Mutating a nanobody against an NfeD-like C-terminal domain-containing protein

Target sequence: MSEQTPVGRTGLVTTTIPVGGMGEVRVAIAGGTSTYGAYGVDRTVPVPTGTRVGVVELFPPRTIVVAPVDLTPRD

Starting nanobody, numbered sequentially along the chain: QVQLQESGGGLVQPGGSLRLSCAASGDVSSIRVTGWYRQSPGKQRELVATINSSGITFHVYSVKGRFTISRENAKNAWYLQMNSLKPEDTGVYYCHALLRGLETSWGQGTQVTVSS

The predicted pose of the binder on its target:
């Protein structure tokens, strides 16, 4: 019961999420990082490597759904 | 199969408010993640806000502090409260659901026009 959840955190796409498929997202958690298999919330668009995302949902044990949202302005 | 129906769009002056509603029917127990997207004239459809079944939300920066997504699981409905509306918020707003099987469902869209 003490394990931190990735849901609600931000992460970085490390392997492109293809249309209709799974990529990888790295999430800062438990003082380090963890990598999850990831699907985009909009399954019809790809999410390229380097995109910042929010973790919307976890499908146990280690698959997440992410949204490519701009959580803060750049520059 | 899940069917989605939007309501609440309309014409409003800058600074005004609207509340969009989305009602789901069909295999509603399969719904996991829901949200709102918009499509402005001449642009691609873009995410506005998303919410999971536990109430975790993400809003895009351009609407943060002005729009609030919410969800009533017992009614299989979710909402977008839009305050402090600006002309750049004009567009067709679509509700969206991601289901347990990773299938998606979209509403047909509701027009929001912000104009003086």
């Amino acid at each position: 019961m003490s394990e931190q959840t990735p849901v609600g955190r931000t992460g970085l796409v490390t392997t492109t999420i293809p249309v209709g498929g799974m990529g990888e997202v790295r999430v800062a958690i438990a003082g380090g990082t963890s990598t999850y298999g990831a699907y985009g919330v909009d399954r019809t668009v790809p999410v390229p490597t380097g995109t910042r995302v929010g973790v919307v949902e976890l499908f146990p044990p280690r698959t997440i759904v992410v949204a490519p949202v701009d959580l803060t302005p750049r520059d | 199969q899940v069917q989605l129906q939007e309501s609440g769009g309309g014409l409003v002056q800058p600074g005004g408010s609207l509340r969009l509603s989305c009602a789901a029917s069909g295999d509603v127990s399969s719904i996991r993640v829901t949200g709102w997207y918009r499509q402005s004239p001449g642009k691609q459809r873009e995410l506005v806000a998303t919410i999971n079944s536990s109430g975790i939300t993400f809003h895009v920066y351009s609407v943060k502090g002005r729009f609030t997504i919410s969800r009533e699981n017992a009614k299989n409905a979710w909402y977008l409260q839009m305050n402090s509306l600006k002309p750049e918020d004009t567009g067709v707003y679509y509700c969206h659901a991601l289901l347990r099987g990773l299938e998606t469902s979209w509403g047909q869209g509701t027009q929001v026009t912000v104009s003086s």

All structures and binding outcomes here are computed predictions, with no experimental affinity measurements behind them.

The first mutant, F58H/L102S, was expected to be a weaker binder than the starting design, which served as the reference. In CDR2, Phe58 had covered a largely nonpolar target patch of Gly8, Gly54, Val55, Val56, Val69 and Leu71, of which the smaller, more polar histidine kept only Val56. In CDR3, Ser102 gained a hydrogen bond to target Arg43 but gave up leucine's packing against Arg43 and Phe59. Lost nonpolar contact at either site could have been responsible.

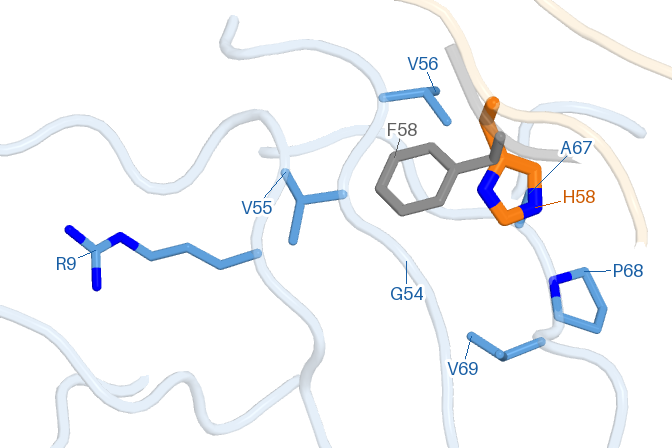
F58H near target Gly54, Val55, Val56 and Val69, with the old side chain in gray, the new one in orange and target residues in blue. Only one of the repeated predictions is pictured each time, with dashes for its possible hydrogen bonds; the description keeps to bonds found in a majority of the models.

With I56N/L99S, the modelled interaction got weaker. CDR2 residue 56 touched target Val7 as either isoleucine or asparagine, and CDR3 residue 99 had no lasting contact in either form. Nearby, however, the binder's Thr50 and Asn52 stopped packing against target Val56, and its Phe58 left Gly8, suggesting an indirect loosening of CDR2.

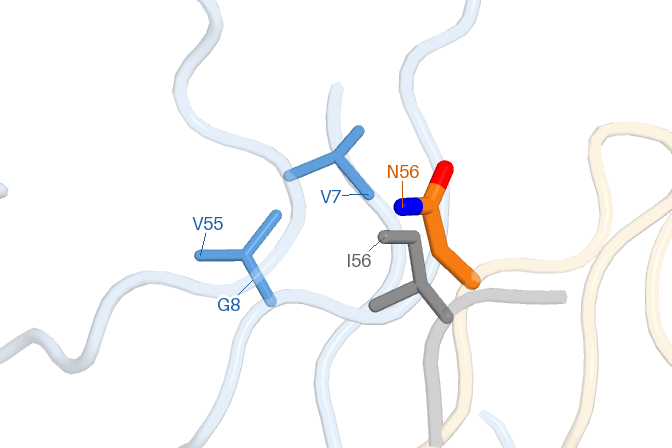
I56N beside target Val7, Gly8 and Val55.

S29A/I56N/F58Y/T104S was predicted to diminish binding. Tyr58 hydrogen-bonded to the backbone of target Val69 and reached Ala67, but lost Gly8, Gly54, Val55 and Leu71. In CDR3, Ser104 only grazed target Arg43, against which threonine had rested. Residue 56 still met target Val7, and CDR1 residue 29 stayed off the interface. The new hydrogen bond apparently did not repay the lost packing.

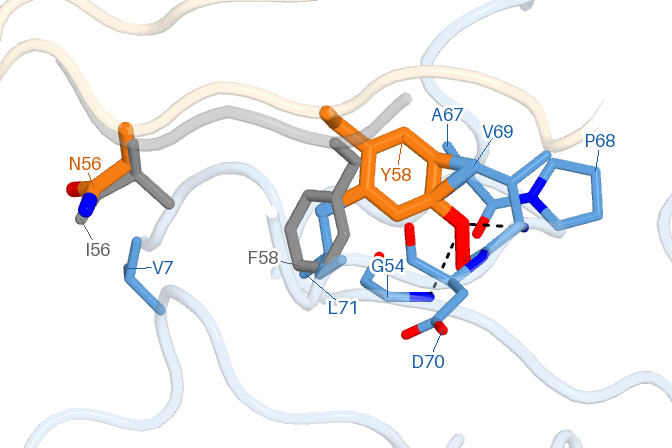
F58Y and I56N with target Val7, Ala67, Val69 and Leu71.

The modelled interaction got stronger with T34V/T50I, which became the reference. In CDR2, Thr50 had touched target Val56, whereas Ile50 reached both Val56 and Val41, a natural setting for a larger hydrocarbon side chain. The binder's Asn52 and Ser53 also gained hydrogen bonds to target Glu57, though some contacts elsewhere lapsed. CDR1 residue 34 made no stable contact before or after, so Ile50 was the likelier contributor, but it was not tested alone.

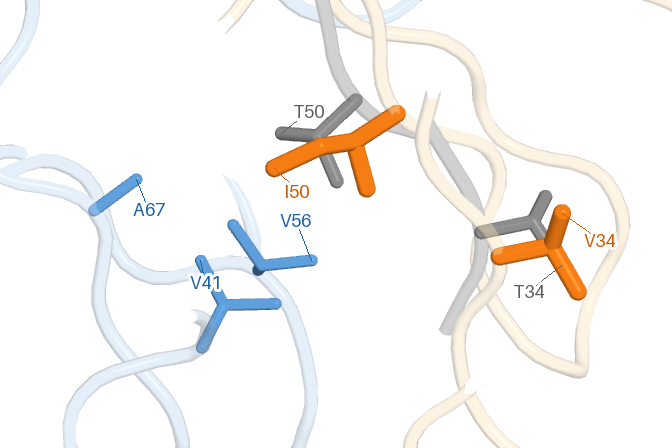
T50I and T34V with target Val41, Val56 and Ala67.

On this new reference, I56N/L99S was predicted to be harmless, though no improvement, and was not kept. With either side chain, residue 56 only brushed target Val7 and residue 99 only brushed target Phe59. The binder's Val33 and Asn52 lost some contacts without apparent cost. The same mutations could thus fare differently on different backgrounds.

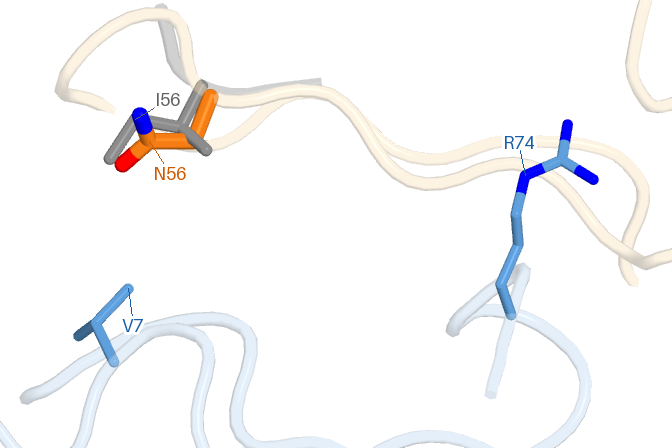
I56N near target Val7 and Arg74.

S29D/T104F was computed to be favorable and was carried forward. Thr104 had lain against target Arg43, and phenylalanine extended that contact to Thr44, while the binder's Leu102 packed against Arg43 too. An aromatic ring can cover arginine's flat guanidinium group and aliphatic stem, which may explain the gain. Residue 29 still had no lasting target contact, although an indirect effect of its new charge could not be excluded.

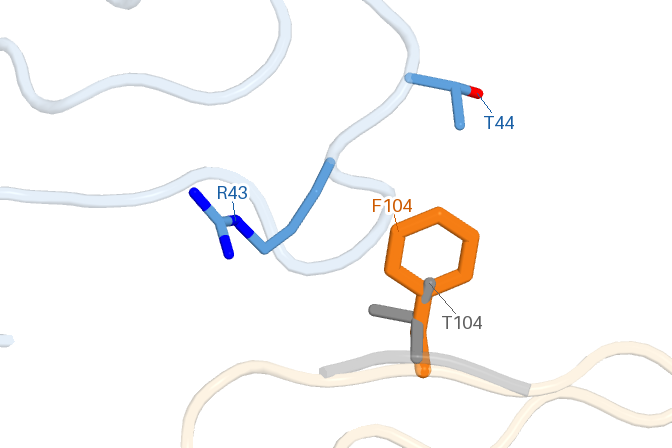
T104F beside target Arg43 and Thr44.

S54R/I56N left predicted binding about unchanged, and the reference stayed. Neither serine nor arginine at CDR2 position 54 engaged the target steadily, and residue 56 remained marginal at target Val7. Side chains so little involved plausibly had little to win or lose.

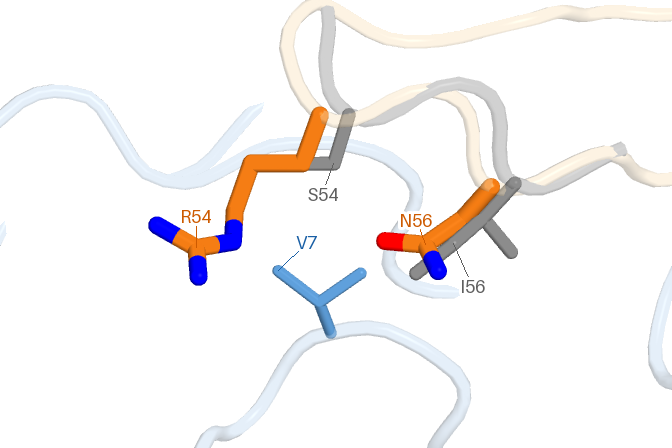
I56N and S54R with target Val7.

V28I/S54R/F58R/G101T was predicted to boost binding and became the reference. Arg58 gave up phenylalanine's contacts with target Gly8, Val56 and Pro73, kept Leu71, and hydrogen-bonded to the backbone of Thr72. Arginine suits such a site, with a stem that packs and a tip that donates hydrogen bonds. The binder's His59 added a bond to target Thr72 and its Ile56 met Arg74, although Ile50 lost Val41. Residues 28 (CDR1), 54 and 101 (CDR3) had no persistent contacts in either form, pointing to Arg58 without isolating it.

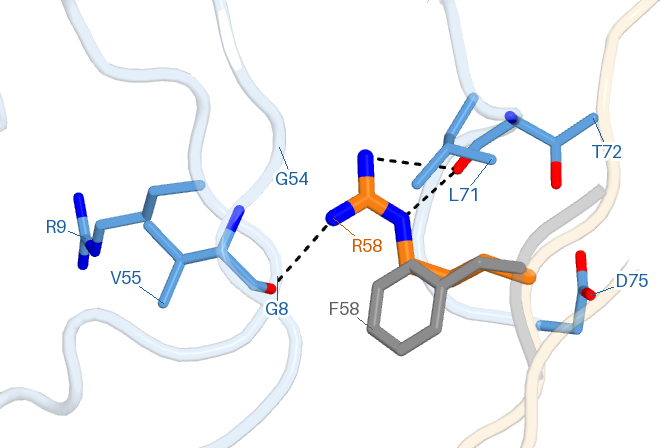
F58R among target Gly8, Val55, Leu71, Thr72 and Asp75.

R32S/N52V/S53T/L102Y was expected to be a much weaker binder, and no reliable complex emerged. In the reference, CDR1's Arg32 and CDR3's Leu102 both leaned on target Phe59, while CDR2's Asn52 and Ser53 hydrogen-bonded to the Val56 backbone and to Glu57, respectively. Valine cannot make asparagine's side-chain bond, but with so many contacts at stake the damage could not be assigned.

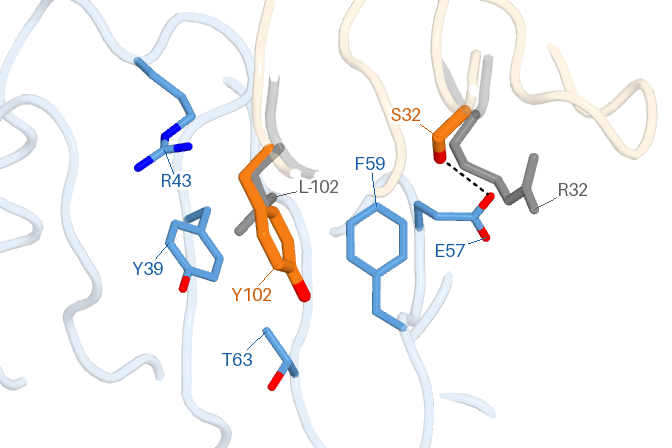
L102Y and R32S with target Tyr39, Arg43, Glu57 and Phe59.

V33W/S53L/L98R/L102K was computed to be strongly unfavorable, with no dependable placement on the target. CDR1's Val33 had fitted against target Val56 and Glu57, where tryptophan may have been too bulky. Leu53 lacked serine's hydroxyl for bonding to Glu57. The CDR3 leucines at 98 and 102 had both touched target Arg43, so positive charges there may have been repelled.

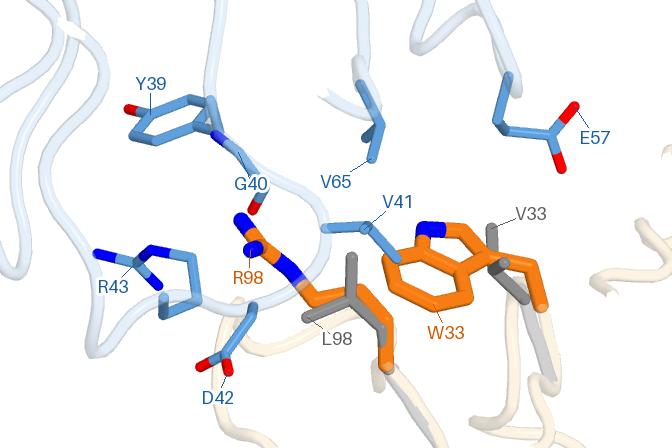
V33W and L98R, laid onto the reference pose, with target Val41, Arg43, Glu57 and Val65.

For R58S/H59Y/H96K/R100F, the modelled interaction got far weaker and its geometry was uncertain. Arg58 and His59 had held CDR2 to target Leu71, Thr72 and Asp75, whereas CDR3's His96 and Arg100 only skimmed Val41 and Phe59. That made the CDR2 mutations the likelier cause, since serine has little of arginine's reach.

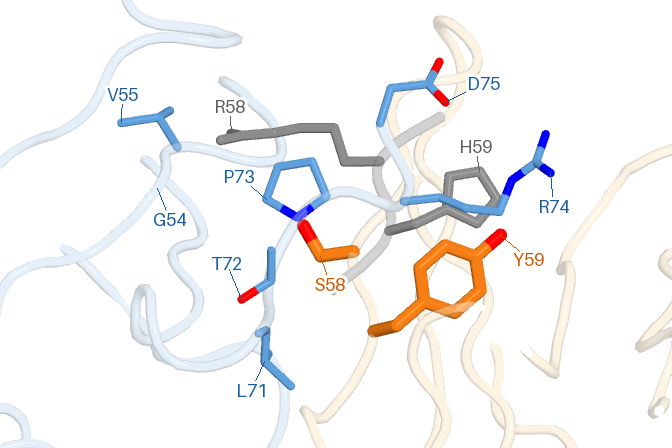
R58S and H59Y with target Leu71, Thr72 and Asp75.

R32H/N52S was predicted to be very harmful. His32 kept arginine's contact with target Phe59 and added Glu57, and the binder's Arg54 formed a salt bridge to Glu57. Ser52, however, touched only Glu57, losing asparagine's packing and backbone hydrogen bond at target Val56. Serine was probably too short to hold that strand, and the new salt bridge did not rescue the mutant.

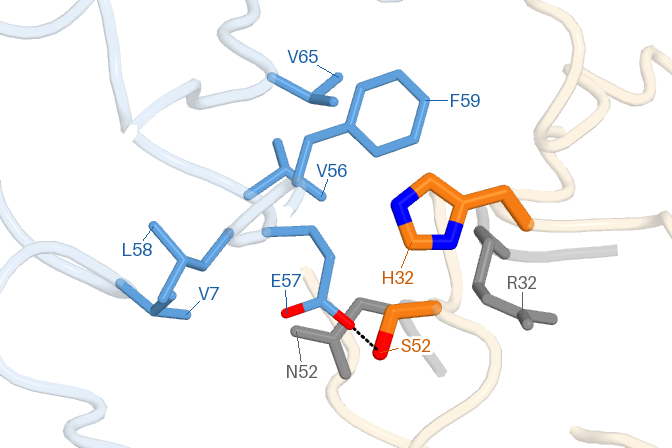
R32H and N52S with target Val56, Glu57 and Phe59.

Predicted binding fell sharply with S53I/L98R, which yielded no trustworthy pose. Isoleucine removed the hydroxyl that Ser53 had offered target Glu57. Arginine put a positive charge where Leu98 had nestled against target Arg43 and Val65. Either mismatch might have sufficed.

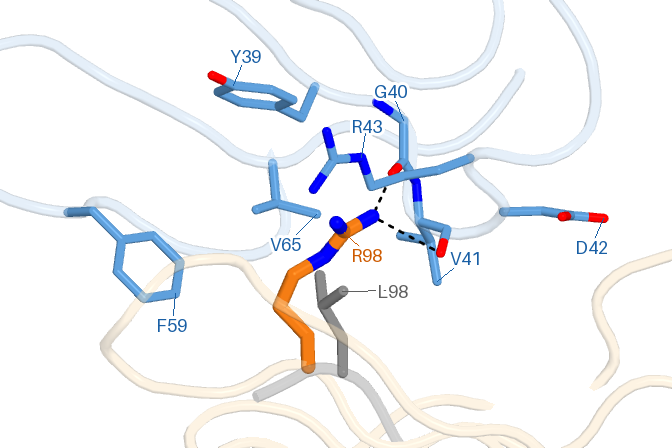
L98R near target Val41, Arg43 and Val65.

R58F/F104N was expected to be a weaker binder. Restoring Phe58 recovered target Gly8, Val56 and Pro73, but removed arginine's bond to Thr72, and the binder's Ile56 left Arg74. Asn104 still touched target Arg43 and hydrogen-bonded to the backbones of Val41 and Arg43, but lost Thr44. The result fitted a preference for Arg58, Phe104 or both.

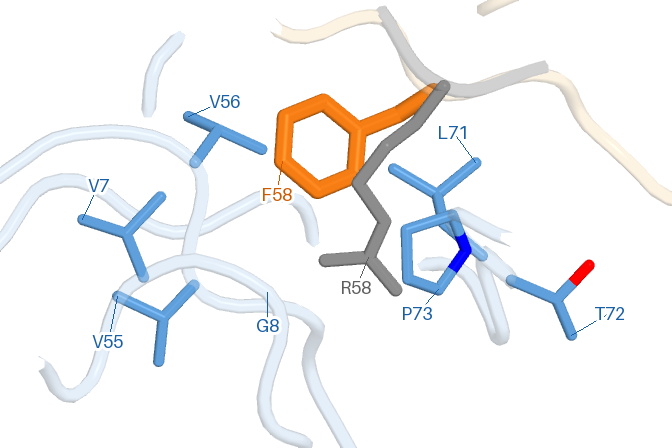
R58F with target Gly8, Val56, Leu71, Thr72 and Pro73.

I50V/R58E was predicted to diminish binding greatly. Val50 kept isoleucine's contact with target Val56, and Glu58 still touched Leu71. A carboxylate cannot donate a hydrogen bond to a backbone carbonyl, however, and residue 58's link to target Thr72 vanished. The neighboring His59 lost its Thr72 bonds as well, suggesting that Arg58 had helped hold this stretch in place.

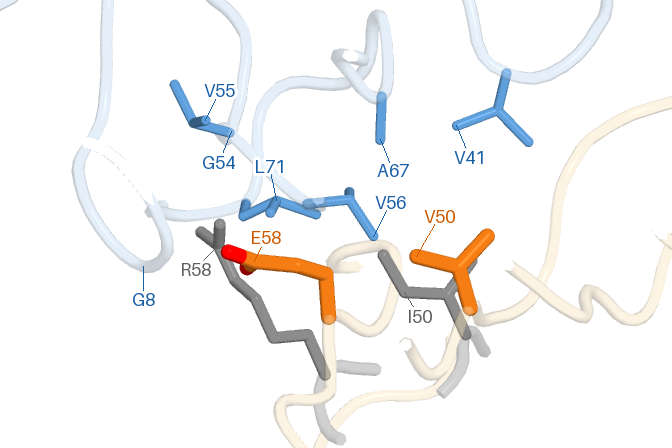
R58E and I50V with target Val41, Val56 and Leu71.

The modelled interaction got much weaker with R32Y/V33W/S53N/L98W, for which no convincing complex was found. Every mutated residue had been in contact with the target: Arg32 with Phe59, Val33 with Val56 and Glu57, Ser53 with Glu57, and Leu98 with Arg43 and Val65. Crowding by the new aromatic rings was a plausible cause, though unconfirmed without a pose.

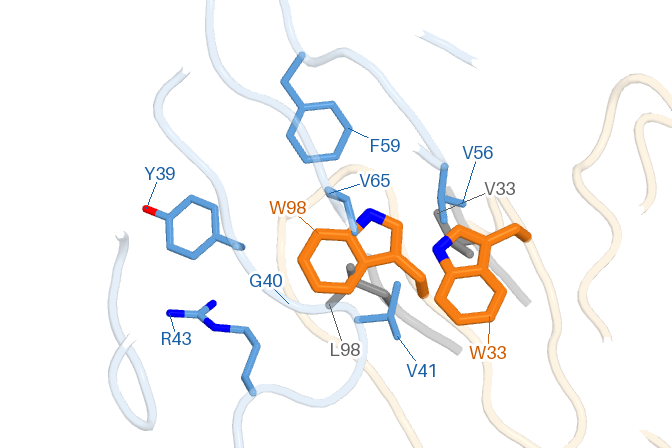
L98W and V33W with target Val41, Arg43, Val56 and Val65.

R58Y/H96W was computed to be highly unfavorable. Tyr58 packed against target Val56, Leu71 and Pro73 and bonded to the Val55 backbone instead of Thr72. Trp96 settled against target Val41, which histidine had hardly reached, and framework Arg45 gained a salt bridge to target Asp42. Meanwhile, the binder's Ile56, His59 and Tyr61 lost contacts along the target's C-terminal loop. Those may have mattered more, but the contacts did not clearly explain so large a drop.

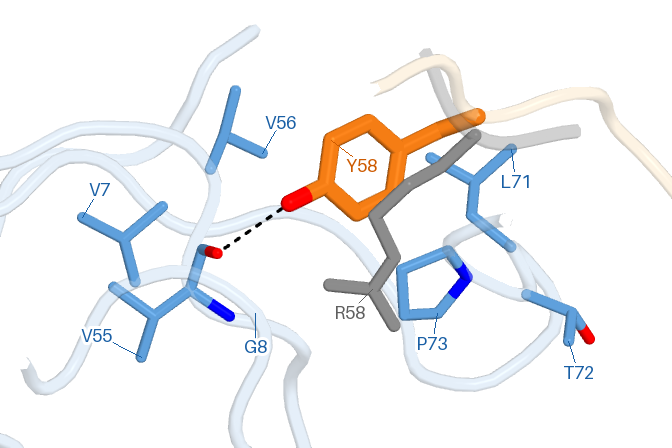
R58Y with target Val55, Val56, Leu71, Thr72 and Pro73.

R58V/H59T was expected to be a far weaker binder. Val58 retained target Leu71 but could not bond to Thr72. Thr59 kept the backbone pairing with Thr72 while losing histidine's other bonds to Thr72 and Asp75. The binder's Ile56 also slipped off target Arg74, and framework Tyr61 off Asp70 and Leu71. These short, branched side chains apparently could not secure the loop.

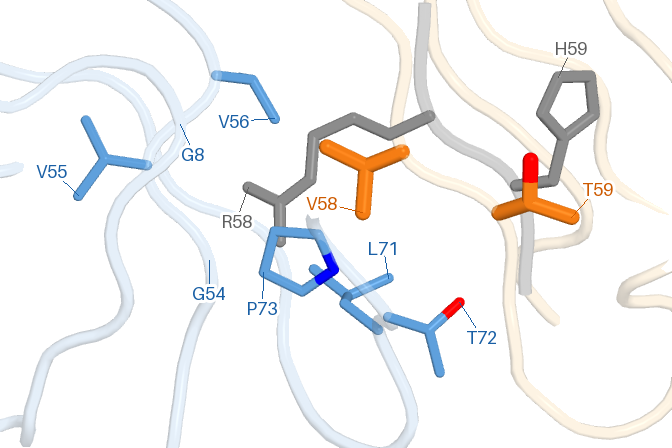
R58V and H59T with target Leu71, Thr72 and Pro73.

The best design overall was therefore the reference established by V28I/S54R/F58R/G101T, which also carried T34V/T50I and S29D/T104F. It had a confidently modelled interface and was expected to be a much stronger binder than the starting nanobody.

Final sequence: QVQLQESGGGLVQPGGSLRLSCAASGDIDSIRVVGWYRQSPGKQRELVAIINSRGITRHVYSVKGRFTISRENAKNAWYLQMNSLKPEDTGVYYCHALLRTLEFSWGQGTQVTVSS

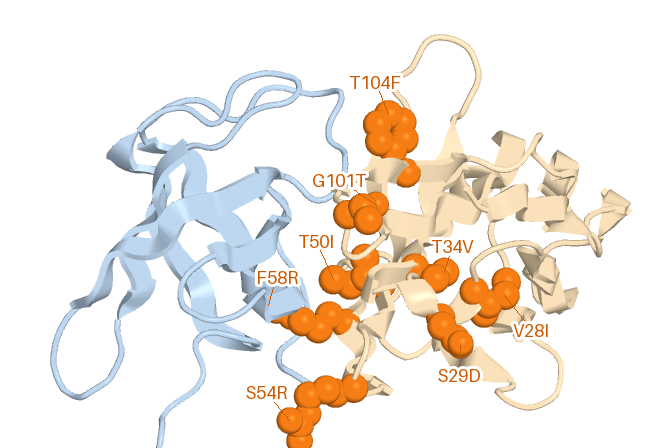
The final complex, with the target in pale blue, the binder in pale orange and side chains that differ from the start as orange spheres.

The predictions favored a binder that held three parts of this target. Along the strand containing target Val56, Glu57 and Phe59, they favored compact nonpolar side chains at binder positions 33 and 50 (valine and isoleucine), small hydrogen-bonding ones at 52 and 53 (asparagine and serine), and Arg32 against Phe59. Around target Arg43, they favored uncharged packing from Leu98, Leu102 and Phe104. At the target's C-terminal loop, from Asp70 to Asp75, they favored a long hydrogen-bond donor at binder position 58, arginine, supported by bonds from Thr57 and His59 and packing from Tyr61.

The predictions disfavored mutants that put positive charge beside target Arg43, tryptophan at binder positions 33, 96 or 98, other side chains at 52 or 53, or anything in place of Arg58. Because mutations always came in groups, these preferences remain inferences. New hydrogen bonds or salt bridges did not reliably improve predicted binding when established contacts were lost along the way.